# Editing a nanobody against the bacterial protease ClpP

The target was ClpP, the proteolytic subunit of the bacterial ATP-dependent Clp protease. The site combined strands bearing nonpolar and aromatic side chains with charged loops and the C-terminal tail.

Target sequence: MIIPTIIEKNVGYDIFSRLLKDRIIFVGGREGEVDTASATMIIAQLLYLDAEDSEREINLYINSPGGLVTAGLAIYDTMQFIKAPITTICMGQAMSFGAVLLAAGSKGKRYALPHARIMIHQPLIWGGGISGQVTDIEIESNELRKNKEHLLDILAHHTGQDKEKIRQDSERNYYMSAQEAKAYGLIDEVLDLKK

Starting nanobody (VHH) sequence: QGQLVESGGGLVQPGGSLRLSCADAGDYVSRYTMAWYRQAPGKERELVARILTPGFTAYADFVKGRFTISRDNAKSTLYLQMNSLKPEDTAMYYCARDIGTKDLKLYWGQGTRVTVSA

In silico complex, binder last:
């Protein structure tokens, strides 16, 4: 993927670095996936902007199918740790951990564009599943259950929804429009496309 | 931070238009989320419109396309164009700046009165 370069006052920027000057961070790399590498980059940007000015909002633009729970939790914890308010905006999709990060924005500052799609579901294992001896499978299964309970707690906290309702809704993929996500408590407002 | 000063309120007939202005002496209009709120007698302040630092806007449902929030960064001024005004739009209108904390803190202007009556 070729990242566009711009020149401003004899300094070259890739487009993402230039937008970072405006306190804009994108959730998602080339594929939009939350993994260890992309999470580390997002965390570094969050910490940098908070240190630069902890009284100005950070804009977190989300277009992501989610990814690794531990990577997502690292971003989430950093968002809770820093002083700067965080505005989250879903542009396209906020699915799985993408939806968790969307809801984790500062209260009153969580948004979606009108055609955004938001989805919640329980943690899953992608690919070939769990392998090993019976004990190995039990260990991995128990870890997955713990992650599920943590995510349900986080979502209940940020949405105000009953934890058991979220458990039931997220048993399978639970897709929402921007307006439905607002009613659910994942966002605070749907943004207007008209000027 | 500088003072927010609203102007442009007044008496207008139903169906009429007004443009409210909010001058920000601190020159922070482009750096913070800005908003218009209103408060009718005996009611709580309610959000009318919000403009985020990147320029995205959000409106309360009761606006229904009648109002437009905008800003002129060169003049450090926030605007609210109000069209198709109704008697229920009668209220004190306040300019507000989000001062950038995670606590619920807004810096308020003094307000300008809008009265919509025959």
């Amino acid at each position: 993927m070729i990242i566009p370069t711009i020149i401003e006052k004899n300094v070259g920027y890739d487009i993402f670095s230039r937008l970072l000057k405006d306190r804009i961070i994108f959730v998602g790399g080339r594929e939009g996936e939350v993994d260890t590498a992309s999470a580390t980059m997002i965390i570094a940007q969050l910490l940098y902007l908070d240190a630069e000015d902890s009284e100005r909002e950070i804009n977190l633009y989300i277009n992501s199918p989610g990814g690794l729970v531990t990577a997502g939790l690292a971003i989430y914890d950093t968002m809770q740790f820093i002083k700067a308010p965080i505005t989250t905006i879903c542009m396209g999709q906020a699915m799985s951990f993408g939806a968790v990060l969307l809801a984790a924005g500062s209260k009153g500052k969580r948004y979606a564009l009108p055609h955004a799609r938001i989805m919640i579901h329980q943690p899953l294992i992608w690919g070939g599943g769990i392998s090993g001896q019976v004990t190995d499978i039990e260990i991995e299964s128990n870890e997955l259950r713990k992650n599920k309970e943590h995510l349900l707690d986080i979502l209940a906290h940020h949405t105000g929804q009953d934890k058991e309702k979220i458990r039931q809704d997220s048993e399978r993929n639970y897709y929402m429009s921007a307006q439905e996500a607002k009613a659910y408590g994942l966002i605070d407002e749907v943004l207007d496309l008209k000027k | 931070q500088g003072q927010l000063v609203e102007s442009g309120g007044g008496l207008v007939q139903p169906g009429g238009s007004l443009r409210l202005s909010c001058a920000d002496a601190g020159d922070y209009v482009s750096r913070y989320t800005m908003a218009w709120y209103r408060q009718a007698p005996g009611k709580e302040r309610e959000l009318v419109a919000r403009i985020l630092t990147p320029g995205f806007t959000a409106y309360a449902d009761f606006v229904k396309g009648r109002f437009t929030i905008s800003r002129d960064n060169a003049k450090s001024t926030l605007y609210l164009q109000m069209n198709s005004l109704k008697p229920e739009d009668t209220a004190m209108y306040y300019c507000a700046r989000d001062i950038g904390t995670k606590d619920l803190k807004l810096y308020w202007g003094q307000g300008t009165r809008v009265t919509v009556s025959a």

All structures and effects described here were predicted, and none rests on a binding measurement. Residues are numbered sequentially along each chain rather than by an antibody scheme, and belong to the nanobody unless marked as the target's.

Initially, L52 and F56 in CDR2 lay against the target's strands, while T57 paired its backbone with that of target D192. In CDR3, D98 formed a salt bridge with target K109.

Round 1. I99V, in CDR3, left predicted binding essentially unchanged and was not kept. Isoleucine had no stable contact, and the smaller valine only grazed target P85 and K109, suggesting that neither contributed much.

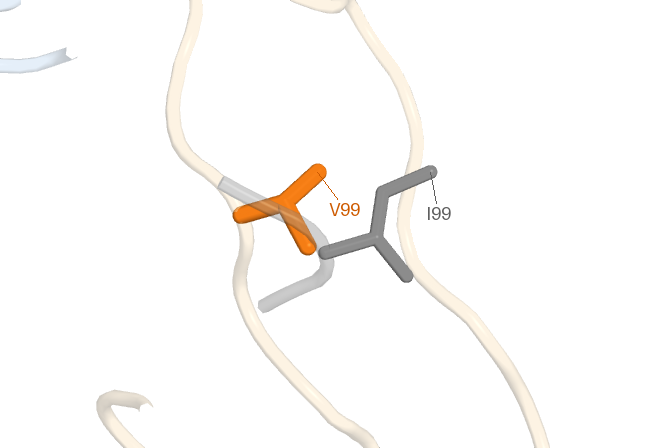
I99V is shown with the old side chain gray and the new one orange; target residues, blue in close-ups, were too distant to draw here. Dashes in these pictures mark polar contacts in a single prediction; the text follows the consensus of the predictions, so the two can differ.

Round 2. D103E, in CDR3, brought a predicted gain and was carried forward. Aspartate had made no lasting contact, whereas glutamate rested against target K107. Hydrogen bonds appeared from the backbones of G100 and T101 to target K109 and S106, respectively, and K102 exchanged the backbone of target M79 for that of Q80. The longer acidic side chain may have reached the lysine and helped seat the loop.

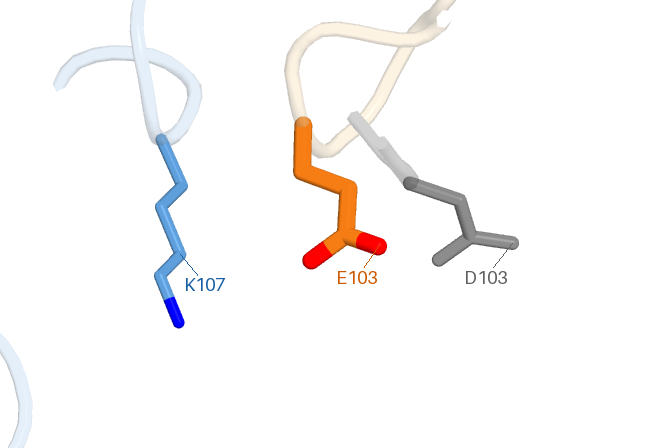
D103E is shown beside target K107, with the old binder laid onto the new pose.

Round 3. A predicted loss followed L104F in CDR3, so leucine stayed. It had shared a backbone hydrogen bond with target K107 and lain against target G108 and K109. Phenylalanine only brushed that loop, and the hydrogen bonds gained in round 2 disappeared, perhaps because the rigid ring displaced CDR3.

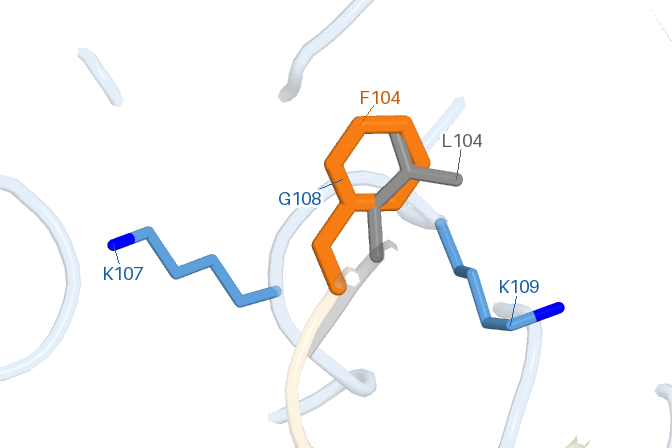
L104F is shown with target K107, G108 and K109.

Round 4. P54V in CDR2 and T101L in CDR3 together gave a predicted gain, and both were kept. Where proline had skimmed the surface, valine settled against target I24 and N59. Leucine preserved threonine's backbone bond to target S106 and added contact with target K83 and P85. Better packing at either position could have been responsible.

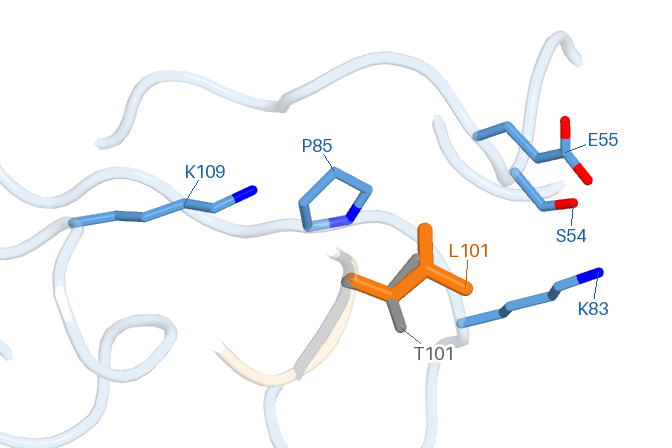
T101L is shown with target S54, E55, K83, P85 and K109.

Round 5. T57F, in CDR2, produced a predicted gain and joined the best design so far. The backbone pairing with target D192 survived, while threonine's hydrogen bond to the backbone of target K194 gave way to packing along target D192, L193 and K194. The broad ring probably supported the tail. Nearby, R50 gained a salt bridge to target E189, A58 met the same residue, and the Y59 backbone bonded to target D192.

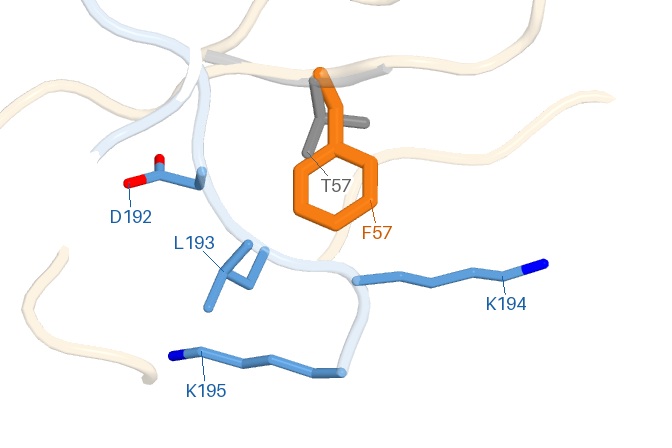
T57F is shown with target D192, L193, K194 and K195.

Round 6. Combining T53I in CDR2 with G100D in CDR3 caused a large predicted loss, and neither was retained. Isoleucine still touched target E57 but lacked the hydroxyl to hydrogen-bond with it. Aspartate lost glycine's backbone bond to target K109 and formed no salt bridge in return. Either edit could have done the damage.

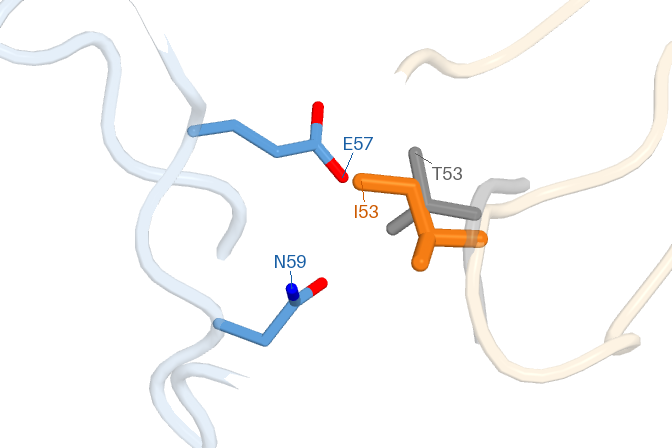
T53I is shown with target E57 and N59.

Round 7. D98R, in CDR3, led to a large predicted loss and was dropped. Arginine bonded to the backbone of target G108 but replaced the salt bridge to target K109 with neighboring positive charges. G100 and L101 also lost their backbone bonds to the target, suggesting that aspartate had helped position the loop.

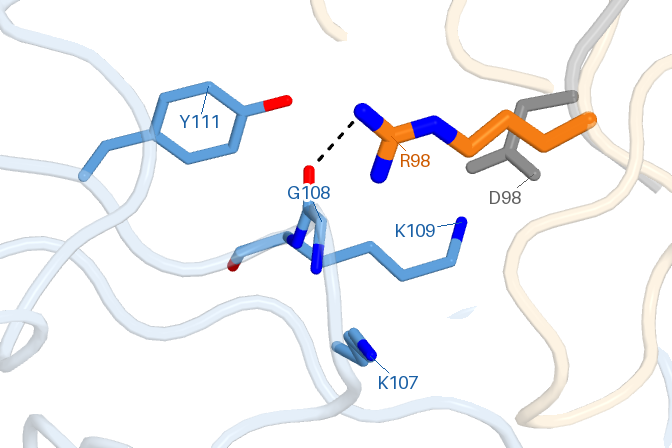
D98R is shown with target K107, G108, K109 and Y111.

Round 8. F56D in CDR2 and G100I in CDR3 gave a large predicted loss and were discarded. F56 had covered target Y61, I89, M91, L113 and L191, and the G100 backbone had bonded to target K109. The variant could not be placed reliably, so its contacts were unknown. A charge on a nonpolar patch and a bulky replacement for flexible glycine were both plausible causes.

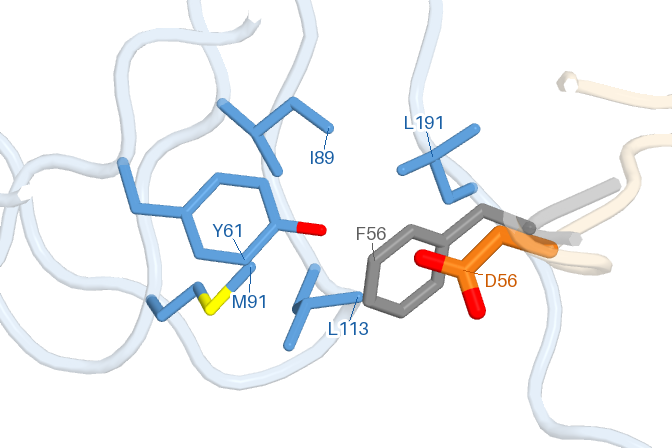
F56D is shown with target Y61, I89, M91, L113 and L191, with the variant laid onto the earlier design's pose.

Round 9. With R31H in CDR1, predicted binding held about level, and arginine remained. Histidine gave up a salt bridge to target D53 but leaned on target R56 without arginine's like charge. These effects may have cancelled.

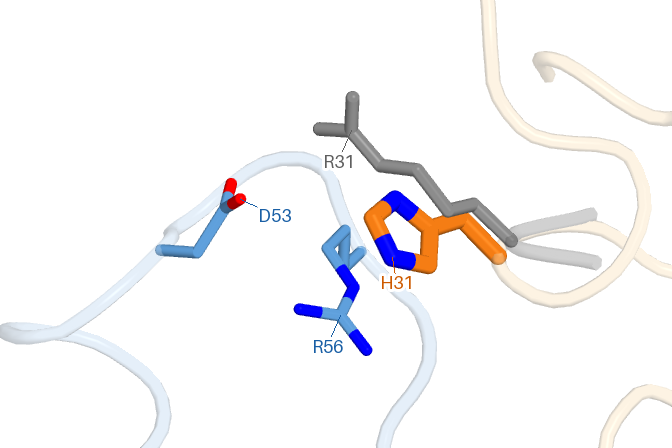
R31H is shown with target D53 and R56.

Round 10. L52Y, in CDR2, resulted in a large predicted loss and was set aside. Leucine had nestled among target I89, Y111 and L191, whereas no dependable binding arrangement emerged with tyrosine. This nonpolar spot may have matched leucine's shape too closely to accept a larger ring.

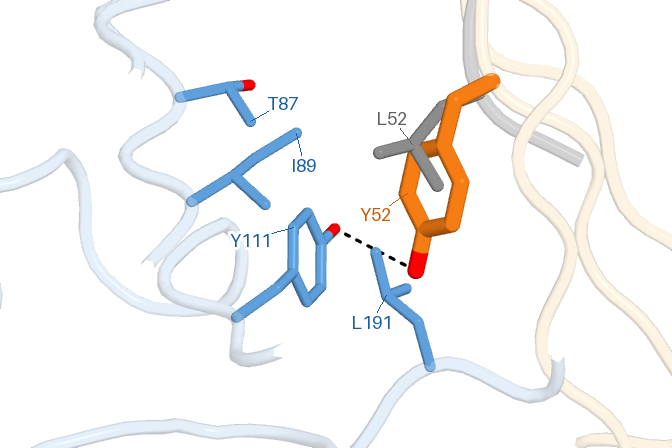
L52Y is shown with target T87, I89, Y111 and L191.

Round 11. The pair L52F in CDR2 and E103Y in CDR3 brought a large predicted loss and was not kept. The edits replaced the leucine on the target's strands and the glutamate against target K107, leaving the nanobody's placement uncertain. A poorly fitting ring at position 52 would agree with round 10, although E103Y could also have contributed.

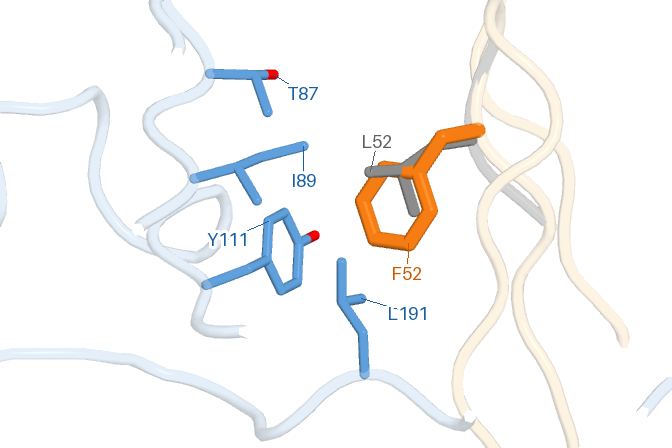
L52F is shown with target T87, I89, Y111 and L191.

Round 12. Y59H in CDR2 with K102L in CDR3 produced a large predicted loss, and both were dropped. Histidine retained the backbone bond to target D192 and added a hydrogen bond to it. Lysine had bonded to the backbones of target Q80, I82 and K107, but leucine hardly reached the target. Losing lysine's amino group, a good partner for backbone carbonyls, was a plausible cause, though it was not tested alone.

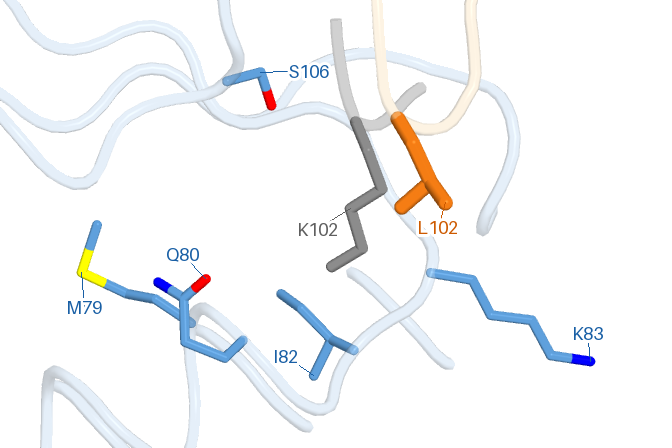
K102L is shown with target M79, Q80, I82, K83 and S106.

Round 13. For D98E in CDR3, the result was a large predicted loss, so aspartate stayed. Glutamate preserved the salt bridge to target K109, yet the G100 and L101 backbone bonds vanished, as they had with arginine. Charge alone was apparently insufficient, and the loop seemed to need aspartate's shorter reach.

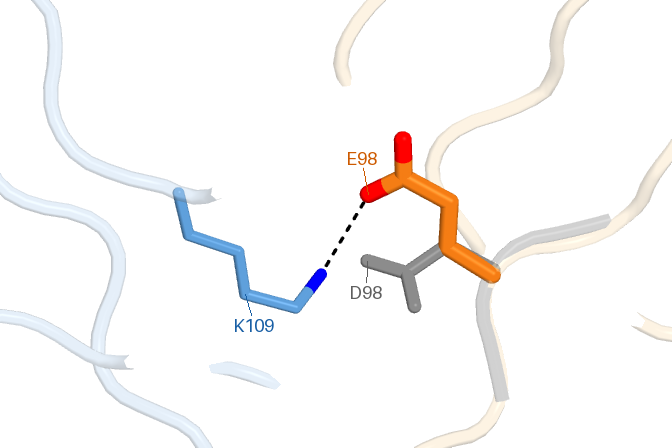
D98E is shown beside target K109.

Round 14. L52V, in CDR2, caused a large predicted loss and was discarded. Valine still met target Y111 but fell short of target I89 and L191. Together with the aromatic variants, this suggested that the position depended on size and shape as well as hydrophobicity.

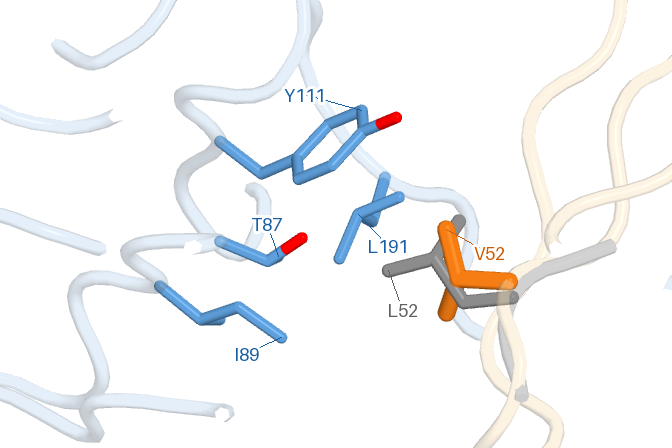
L52V is shown with target T87, I89, Y111 and L191.

Round 15. F56L and A58L, both in CDR2, yielded a predicted gain and entered the best design so far. L56 kept contact with target I89 and L191 but gave up target Y61, M91 and L113. L58 added target Y111 to alanine's contacts with target E189 and L191. Meanwhile, R50 traded its salt bridge for a hydrogen bond to target Y111. Fuller packing at 58 may have offset the smaller footprint at 56, but neither edit was isolated.

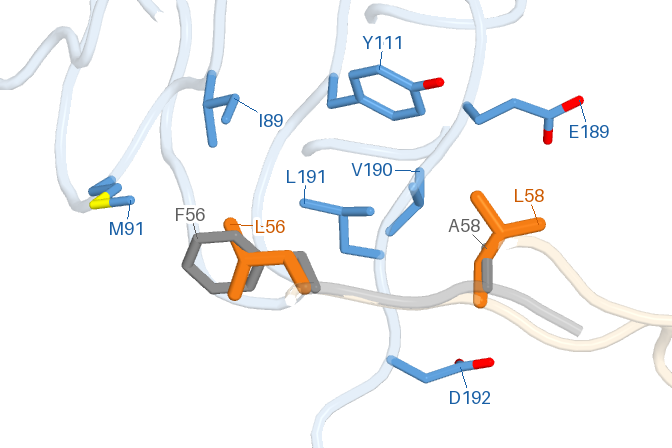
F56L and A58L are shown with target residues including I89, M91, Y111, E189 and L191.

Round 16. F57T, restoring the starting residue in CDR2, gave a predicted loss, so phenylalanine remained. Threonine kept the backbone pairing and regained its bond to target K194 but lost the packing along the tail. Contacts of Y59 and framework T68 with target K195 also disappeared, as did the salt bridge from framework K64 to target D192. As in round 5, the ring appeared more valuable than the hydroxyl.

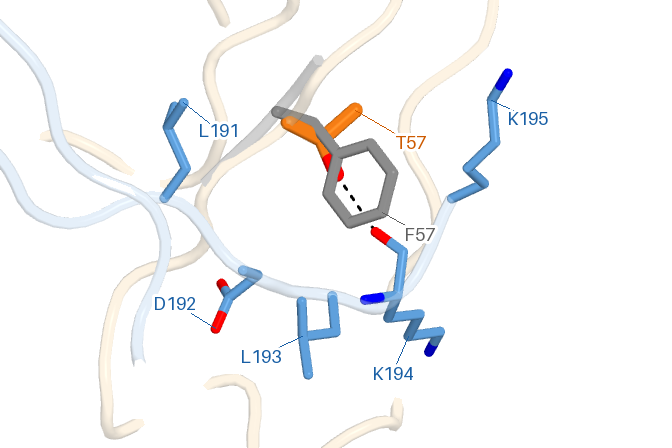
F57T is shown with target L191 through K195.

Round 17. Y59F, in CDR2, made no appreciable difference to predicted binding and was not adopted. Both residues bonded through their backbone to target D192 and rested on target K195, so tyrosine's hydroxyl seemed dispensable.

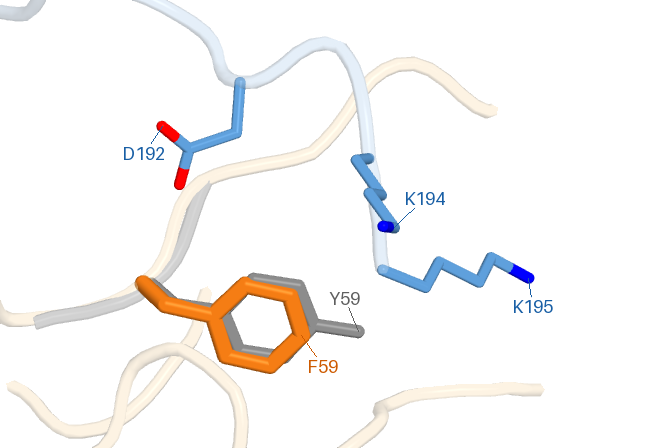
Y59F is shown with target D192, K194 and K195.

Round 18. R50N, in CDR2, led to a predicted loss, and arginine was retained. Asparagine lost the hydrogen bond to target Y111 and scarcely touched it, probably because it was too short. L104 also lost contact with target G108.

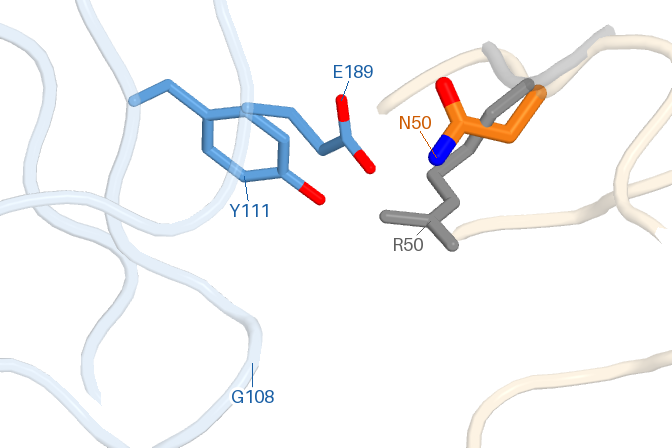
R50N is shown with target G108, Y111 and E189.

The best design overall came from round 15. It carried P54V, F56L, T57F, A58L, T101L and D103E, and showed a large predicted gain over the start, with a confidently modelled interface.

Final sequence: QGQLVESGGGLVQPGGSLRLSCADAGDYVSRYTMAWYRQAPGKERELVARILTVGLFLYADFVKGRFTISRDNAKSTLYLQMNSLKPEDTAMYYCARDIGLKELKLYWGQGTRVTVSA

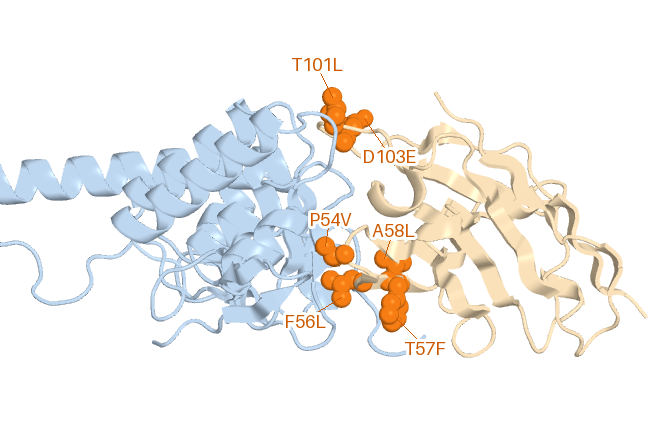
The final complex is shown with the target pale blue, the nanobody pale orange and the side chains that differ from the start as orange spheres.

For this target, the predictions favored a nonpolar CDR2 face against the strands: leucine at 52, supported by valine at 54 and leucines at 56 and 58, the latter three introduced only in paired edits. Along the target's tail, they favored phenylalanine at 57 and accepted either tyrosine or phenylalanine at 59, with both backbones bonded to target D192.

Around that core, the preferred design had a long arginine at 50, a short aspartate at 98, glutamate at 103 and leucine at 104. Evidence from paired edits also supported a hydroxyl at 53, glycine at 100, leucine at 101 and lysine at 102. The predictions argued against resizing L52, lengthening D98 or reversing its charge, placing a ring at 104 and, less certainly, putting a charge at 56. Edits that broke CDR3's backbone hydrogen bonds to target S106 and K109 repeatedly came with predicted losses.